# A nanobody against a bacterial ACT domain-containing protein

The target is an ACT domain-containing protein from bacteria. Its site combines several loops with adjoining strands and offers both acidic and nonpolar side chains.

Target sequence: MKTTPYMAMMGTSSQRLRFLPGRFQIDHHPTGHVPPVDVDWLVMVRAPDGLTVVRHAEAAPAQAWLALYSGDTAHELEATGMLSALLVPLKDAGISVFVGSTFEADVVLVPEARRDDAVQALRRAGHHVA

Starting nanobody (VHH): QVQLVESGGGLVQPGGSLRLSCAASGFTLKEHFLYWVRQAPGKGPEWLSHMSVWGLSIKYTDSVKGRFTISRDNAKNTLYLQMNSLKPDDTAVYYCVAQDPYDYDLLYWGQGTQVTVSS

Here is the predicted structure of the unmutated complex.
Amino acid sequence: MKTTPYMAMMGTSSQRLRFLPGRFQIDHHPTGHVPPVDVDWLVMVRAPDGLTVVRHAEAAPAQAWLALYSGDTAHELEATGMLSALLVPLKDAGISVFVGSTFEADVVLVPEARRDDAVQALRRAGHHVA
Amino acid sequence: QVQLVESGGGLVQPGGSLRLSCAASGFTLKEHFLYWVRQAPGKGPEWLSHMSVWGLSIKYTDSVKGRFTISRDNAKNTLYLQMNSLKPDDTAVYYCVAQDPYDYDLLYWGQGTQVTVSS
Repeated sequence: MKTTPYMAMMGTSSQRLRFLPGRFQIDHHPTGHVPPVDVDWLVMVRAPDGLTVVRHAEAAPAQAWLALYSGDTAHELEATGMLSALLVPLKDAGISVFVGSTFEADVVLVPEARRDDAVQALRRAGHHVA
Repeated sequence: QVQLVESGGGLVQPGGSLRLSCAASGFTLKEHFLYWVRQAPGKGPEWLSHMSVWGLSIKYTDSVKGRFTISRDNAKNTLYLQMNSLKPDDTAVYYCVAQDPYDYDLLYWGQGTQVTVSS
């Protein structure tokens, strides 16, 4: 397979992505809020603006997010450009994202309503989406 | 093919205990939302318990809270319902249900197992 223009311009290799099971919601809590322990959380970020929790939605919410996981293509922690190689095509397609990096991978959330556009953008950039 | 098979039902005296099992084949329980549902004669279905995909959220209806415990063994691909302090009102056919995490409208039902609580 030939290198796509994104791969040639960015100097990055193709990544293997899959959607994690379930739909997610993003909750925001005030500063000092105790992290919930009884929810299926995916990402928790404590920051000056409060606590952000990405968690499984228990029902089909009006606005849901889907999580793309890049960990099936194992990466060194020091590897550069791996996240930007996912974010640039999504940005170019005008797709909102929420990101949580893991030790060896990234989790990139996209709106469920933009699922097909996100998959198309990532595949056009040379990535494999399962 | 996708299949759920319940077992462990039977006749038990009031105050007794039973452990129901639900074995899954053709798919992995640990990536699904899981439920126990019962249907007593002449009544609609009652959704008793829920376990989220990663098992961090577990819920019970008030009628069984404190008496029933949902659990999962991922190595055996099996869901369980431990039922203690059984009452005649617990008499029903018990079903396990798996909800597809990619299509929340898609539900897989087991065949059911009868539980009878009687003197």

Numbering is sequential along each chain and follows no antibody scheme. All structures and binding effects here come from computation, not experiment.

At the start, the binder's CDR2 loop hydrogen bonds to target D40 and E58 and sets its W54 against target F24, W41, L42 and H56. CDR3 lies along target F19 to R23, while CDR1 touches target P21 and H56. Each round edits the parent sequence, meaning the best design so far, and is compared with it.

## CDR3 and CDR2 along the target's loops

Round 1 changes Q to R at position 99, and predicted binding is reduced. Neither side chain makes steady contact with the target from this CDR3 position, so the contacts do not explain the loss. The parent sequence stays.

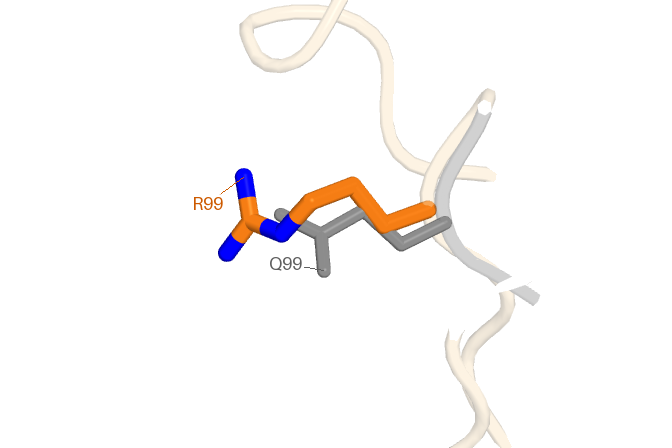
Q to R at position 99, with the old side chain gray and the new one orange; target residues, blue in other close-ups, are too distant to be drawn. Throughout, dashed lines are the polar contacts of just the one model drawn; only those that persist from model to model count as bonds in the text.

Round 2 combines S to L at position 52, S to T at position 57 and Y to T at position 102. Predicted binding is greatly reduced, and the variant cannot be placed reliably on the target. In the parent sequence, which is kept, the serines hydrogen bond to target D40 and E58, and the tyrosine rests on target L20 and P21. Leucine may crowd the aspartate, but no single edit can be blamed.

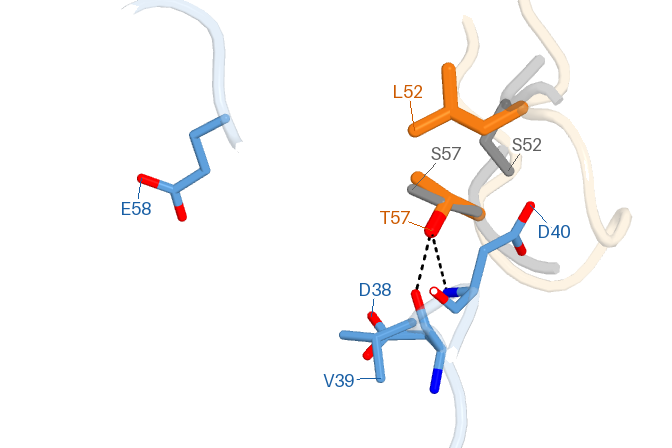
S to T at position 57 and S to L at position 52, beside target D38, V39, D40 and E58.

With L to R at position 56 in round 3, predicted binding is essentially unchanged. Arginine, like leucine, lies against target V39 and D40 and bonds to D40 through its backbone, an interaction that needs no particular side chain. Nearby packing loosens while CDR3 gains contact with target G22. The positive charge brings no evident benefit, and the edit is not kept.

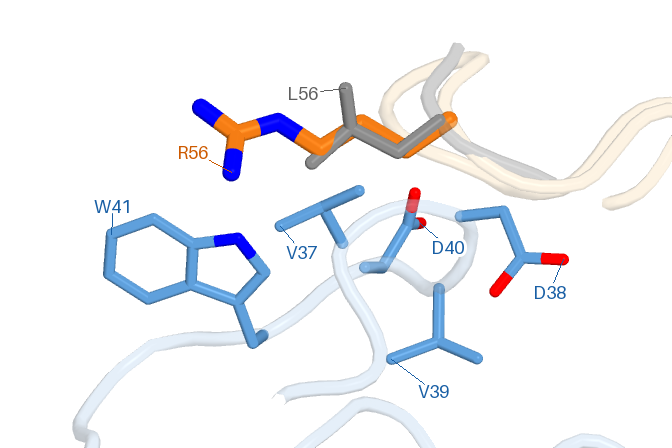
L to R at position 56, alongside target V37 to W41.

Round 4 makes three edits: S to G at position 52, Y to R at position 102 and Y to R at position 104. Predicted binding is sharply reduced, with no dependable model of the complex, and the edits are dropped. The two tyrosines cover target L20, P21 and R23 in the parent sequence. Losing both rings and bringing positive charge near target R23 is a plausible cause.

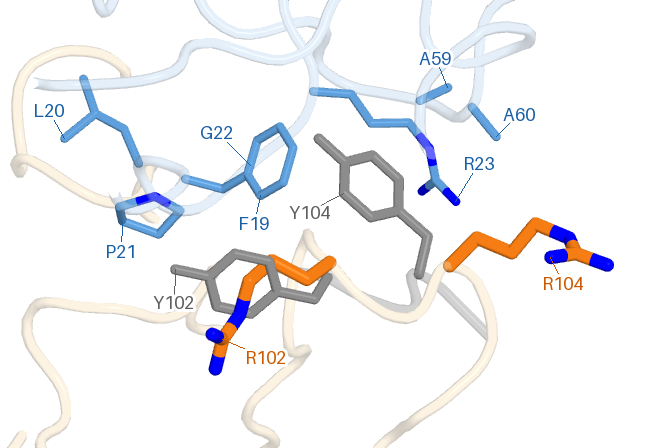
Y to R at positions 102 and 104, laid onto the parent sequence's pose near target F19 to R23, A59 and A60.

In round 5, Y to L at position 104 reduces predicted binding. Tyrosine leans on target R23 and hydrogen bonds to the backbone of target R23 and A57, whereas leucine only touches target A59. Binder G55 also loses its bond to target D40. The position seems to need tyrosine's reach and hydroxyl group, and tyrosine stays.

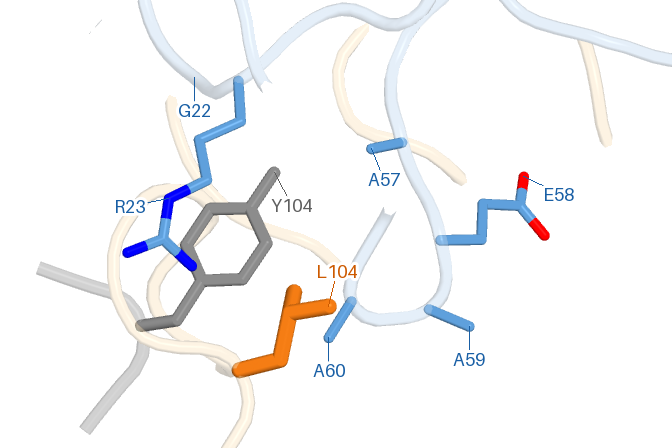
Y to L at position 104, among target G22, R23 and A57 to A60.

## CDR2 around target D40

Round 6 brings H to F at position 50, S to G at position 52 and V to I at position 53, and predicted binding is improved. Binder F50 lies against target E58, where histidine had no steady contact. The longer I53 keeps valine's contacts with target H56 and D40 and also reaches target P21.

Glycine gives up serine's hydrogen bond to target D40, but the backbone of binder S57 gains one. Added packing and a closer fit around the aspartate may both help, though their shares cannot be separated. All three edits enter the parent sequence.

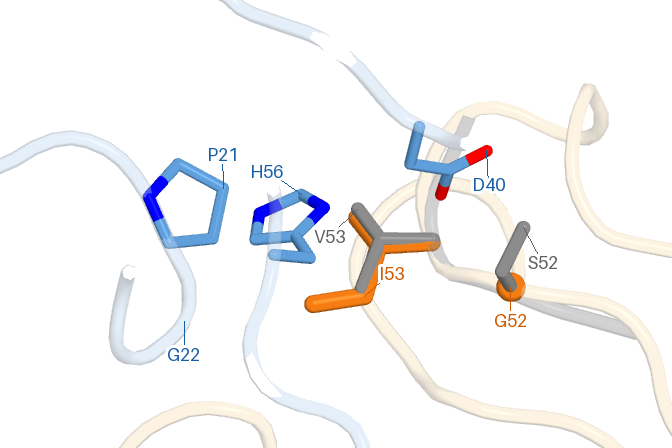
V to I at position 53 and S to G at position 52, with target P21, G22, D40 and H56.

Round 7 changes G to A at position 55, L to Q at position 56 and S to D at position 57. Predicted binding is greatly reduced, and no trustworthy pose emerges. Binder S57 bonds to both target D40 and E58, so an aspartate there would probably be repelled. Alanine may also restrict a turn that glycine makes easily. None of the edits is kept.

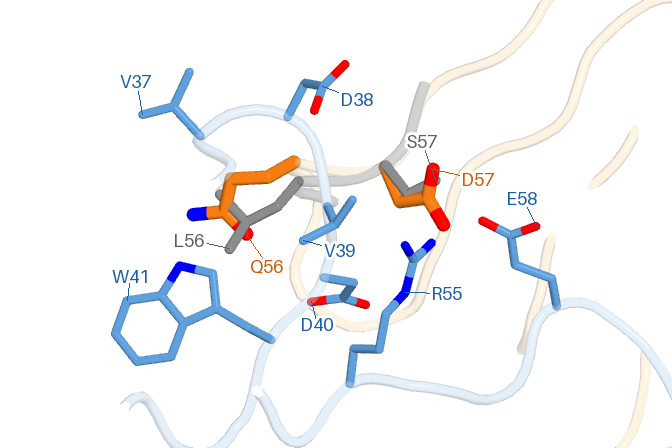
S to D at position 57 and L to Q at position 56, near target V37 to W41, R55 and E58.

After I to P at position 53, L to V at position 56 and Y to I at position 102 in round 8, predicted binding is again much reduced. The variant's placement is uncertain, and the parent sequence stands. Proline lacks an amide hydrogen, so it could not donate a backbone bond to target D40 as isoleucine can. The other two edits may add to the loss.

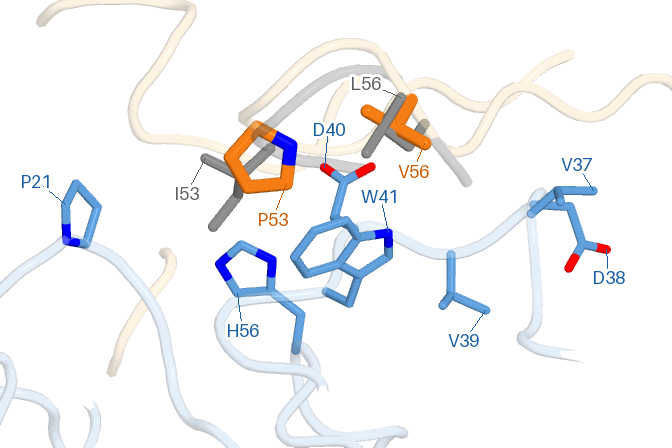
L to V at position 56 and I to P at position 53, with target P21, V37 to W41 and H56.

Round 9 joins F to N at position 50, G to H at position 55 and P to Q at position 101. Predicted binding is strongly reduced, and the modelled complex is too doubtful to read. The replaced phenylalanine covers target E58, the glycine sits near target D40, and the proline meets target P21 and G22. Any of these disturbances could matter, and all three edits are discarded.

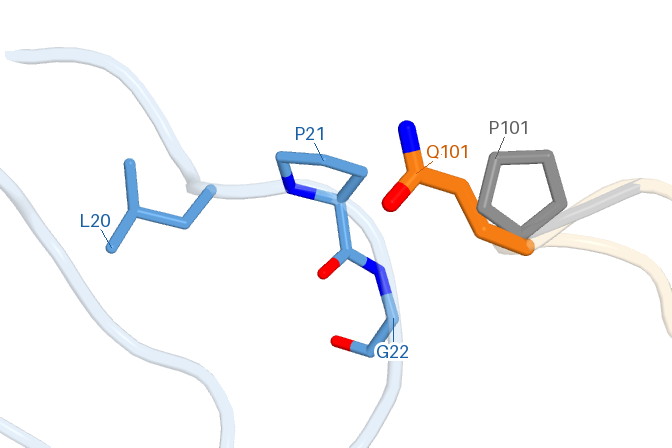
P to Q at position 101, laid onto the parent sequence's pose beside target L20, P21 and G22.

## Aromatic side chains near the target's strands

In round 10, W to F at position 54 improves predicted binding. Phenylalanine touches the same target residues, F24, D40, W41, L42 and H56, and keeps the backbone bond to D40. The smaller ring may fit this largely nonpolar patch more comfortably. CDR3 shifts too: binder P101 and Y102 leave target P21, and Y102 settles against target G22 and R23, taking over from P101 in bonding to G22. The edit is carried forward.

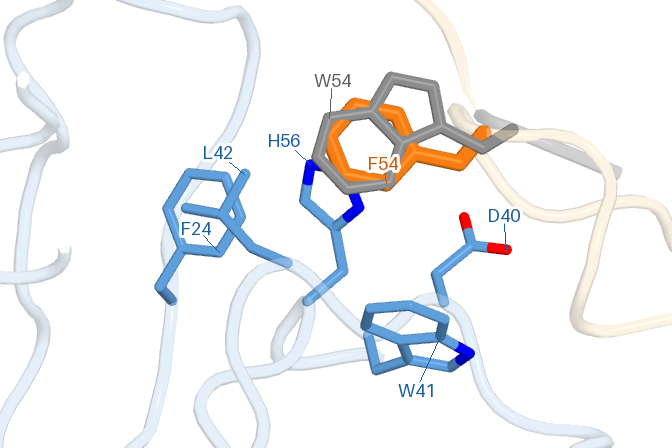
W to F at position 54, against target F24, D40, W41, L42 and H56.

Round 11 introduces F to I at position 54, L to Q at position 56 and Y to L at position 104. Predicted binding is greatly reduced, with no credible docking, and the parent sequence is retained. Two rings disappear, one from the nonpolar patch and one from target R23 and A57 to A60. Leucine at position 104 is unfavorable alone in round 5, so it probably contributes here.

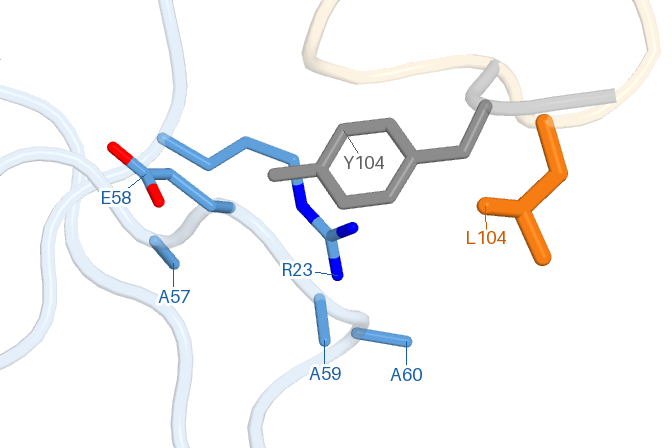
Y to L at position 104, laid onto the parent sequence's pose near target R23 and A57 to A60.

Round 12 changes F to I at position 33, in CDR1, and predicted binding is sharply reduced. Phenylalanine rests on target E58 in the parent sequence. Isoleucine meets target H56 instead, binder F54 loses its contact with that histidine, and CDR3 slips back toward its earlier contacts. The ring at position 33, which stays, may therefore help position the neighboring loops.

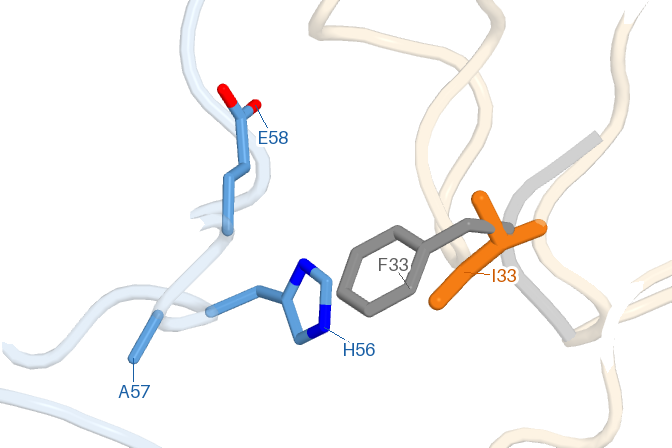
F to I at position 33, beside target H56, A57 and E58.

## The base of CDR3 and the tip of CDR2

With L to K at position 107 in round 13, predicted binding is improved. Neither residue touches the target steadily, so the contacts offer no explanation. Lysine may simply suit the surroundings at the base of CDR3 better. It joins the parent sequence.

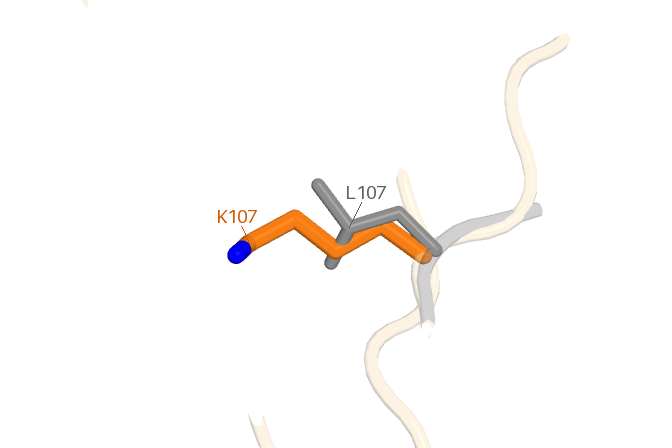
L to K at position 107, with no target residue near enough to be drawn.

Round 14 combines F to V at position 54, L to H at position 56 and S to N at position 57. Predicted binding is much reduced, and the variant finds no convincing orientation. Valine is probably too small to span the patch that phenylalanine covers, and asparagine may not reproduce serine's fit between target D40 and E58. The edits are set aside.

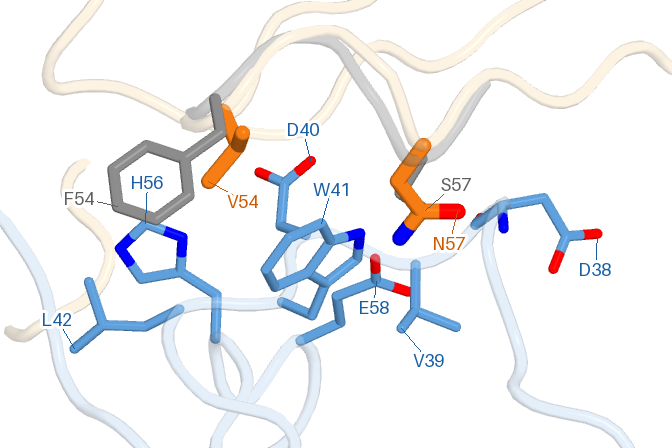
F to V at position 54 and S to N at position 57, laid onto the parent sequence's pose near target D38 to L42, H56 and E58.

In round 15, G to R at position 55, L to I at position 56 and P to L at position 101 together greatly reduce predicted binding. Positions 55 and 56 both lose their backbone bonds to target D40, and arginine only grazes that aspartate despite its opposite charge. Binder L101 gains packing against target P21 and G22, but binder I53, Y102 and Y104 lose theirs against target P21, L66 and R23, respectively. The new contacts apparently cannot compensate, and the parent sequence stays.

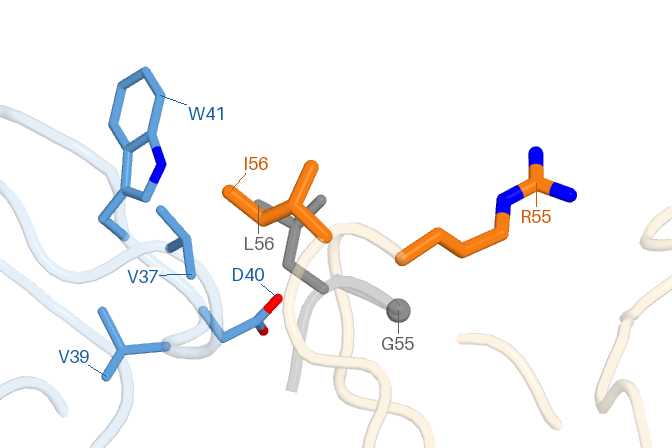
L to I at position 56 and G to R at position 55, with target V37, V39, D40 and W41.

Round 16 changes I to Q at position 53, L to Y at position 56 and S to N at position 57. Predicted binding is strongly reduced, without a reliable pose, and the edits are not kept. All three replaced residues bond to target D40 through their backbones. The new side chains may distort that arrangement, and polar glutamine may suit target P21 and H56 less well.

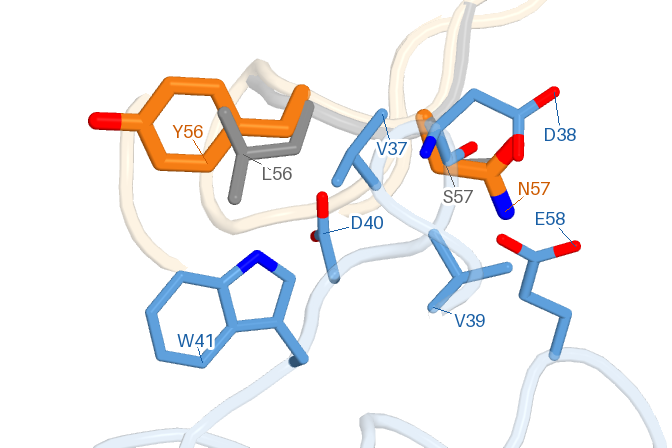
L to Y at position 56 and S to N at position 57, laid onto the parent sequence's pose near target V37 to W41 and E58.

## The interface as a whole

The best design overall comes from round 13. It carries F50, G52, I53, F54 and K107, its modelled interface is confident, and its predicted binding is greatly improved over the start.

Final sequence: QVQLVESGGGLVQPGGSLRLSCAASGFTLKEHFLYWVRQAPGKGPEWLSFMGIFGLSIKYTDSVKGRFTISRDNAKNTLYLQMNSLKPDDTAVYYCVAQDPYDYDLKYWGQGTQVTVSS

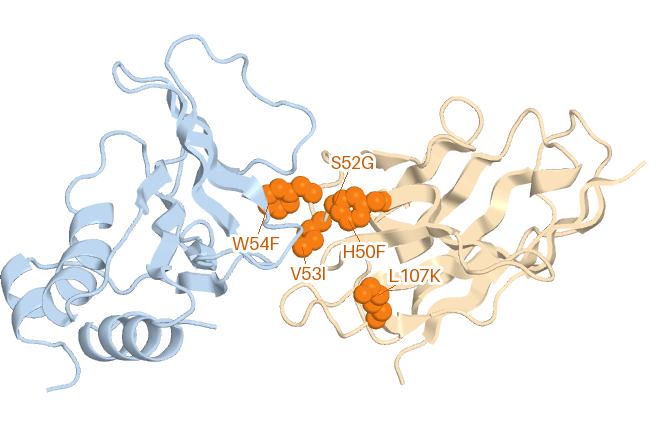
The final complex, with the target pale blue, the binder pale orange and the side chains that differ from the start as orange spheres.

The predictions favor a CDR2 whose backbone, from position 53 to 57, surrounds target D40 with hydrogen bonds. Within that loop they favor phenylalanine over tryptophan at position 54, facing target F24, W41, L42 and H56. Glycines at positions 52 and 55 and a nonpolar isoleucine at 53 belong to the preferred arrangement, though they are tested only in combinations. Target E58 is met by the rings of binder F33 and F50, a hydrogen bond from S57 and a salt bridge from K59. In CDR3, Y102 and Y104 supply both ring packing and bonds to the target's backbone, while K107 is favored without direct contact.

The predictions argue against isoleucine at position 33, leucine at 104 and arginine at 99. They also disfavor combined edits that put proline, acidic residues or extra bulk into the tip of CDR2. Although the site is acidic, no added arginine improves predicted binding, which suggests that backbone geometry and well-fitted rings matter more here than extra charge at the interface.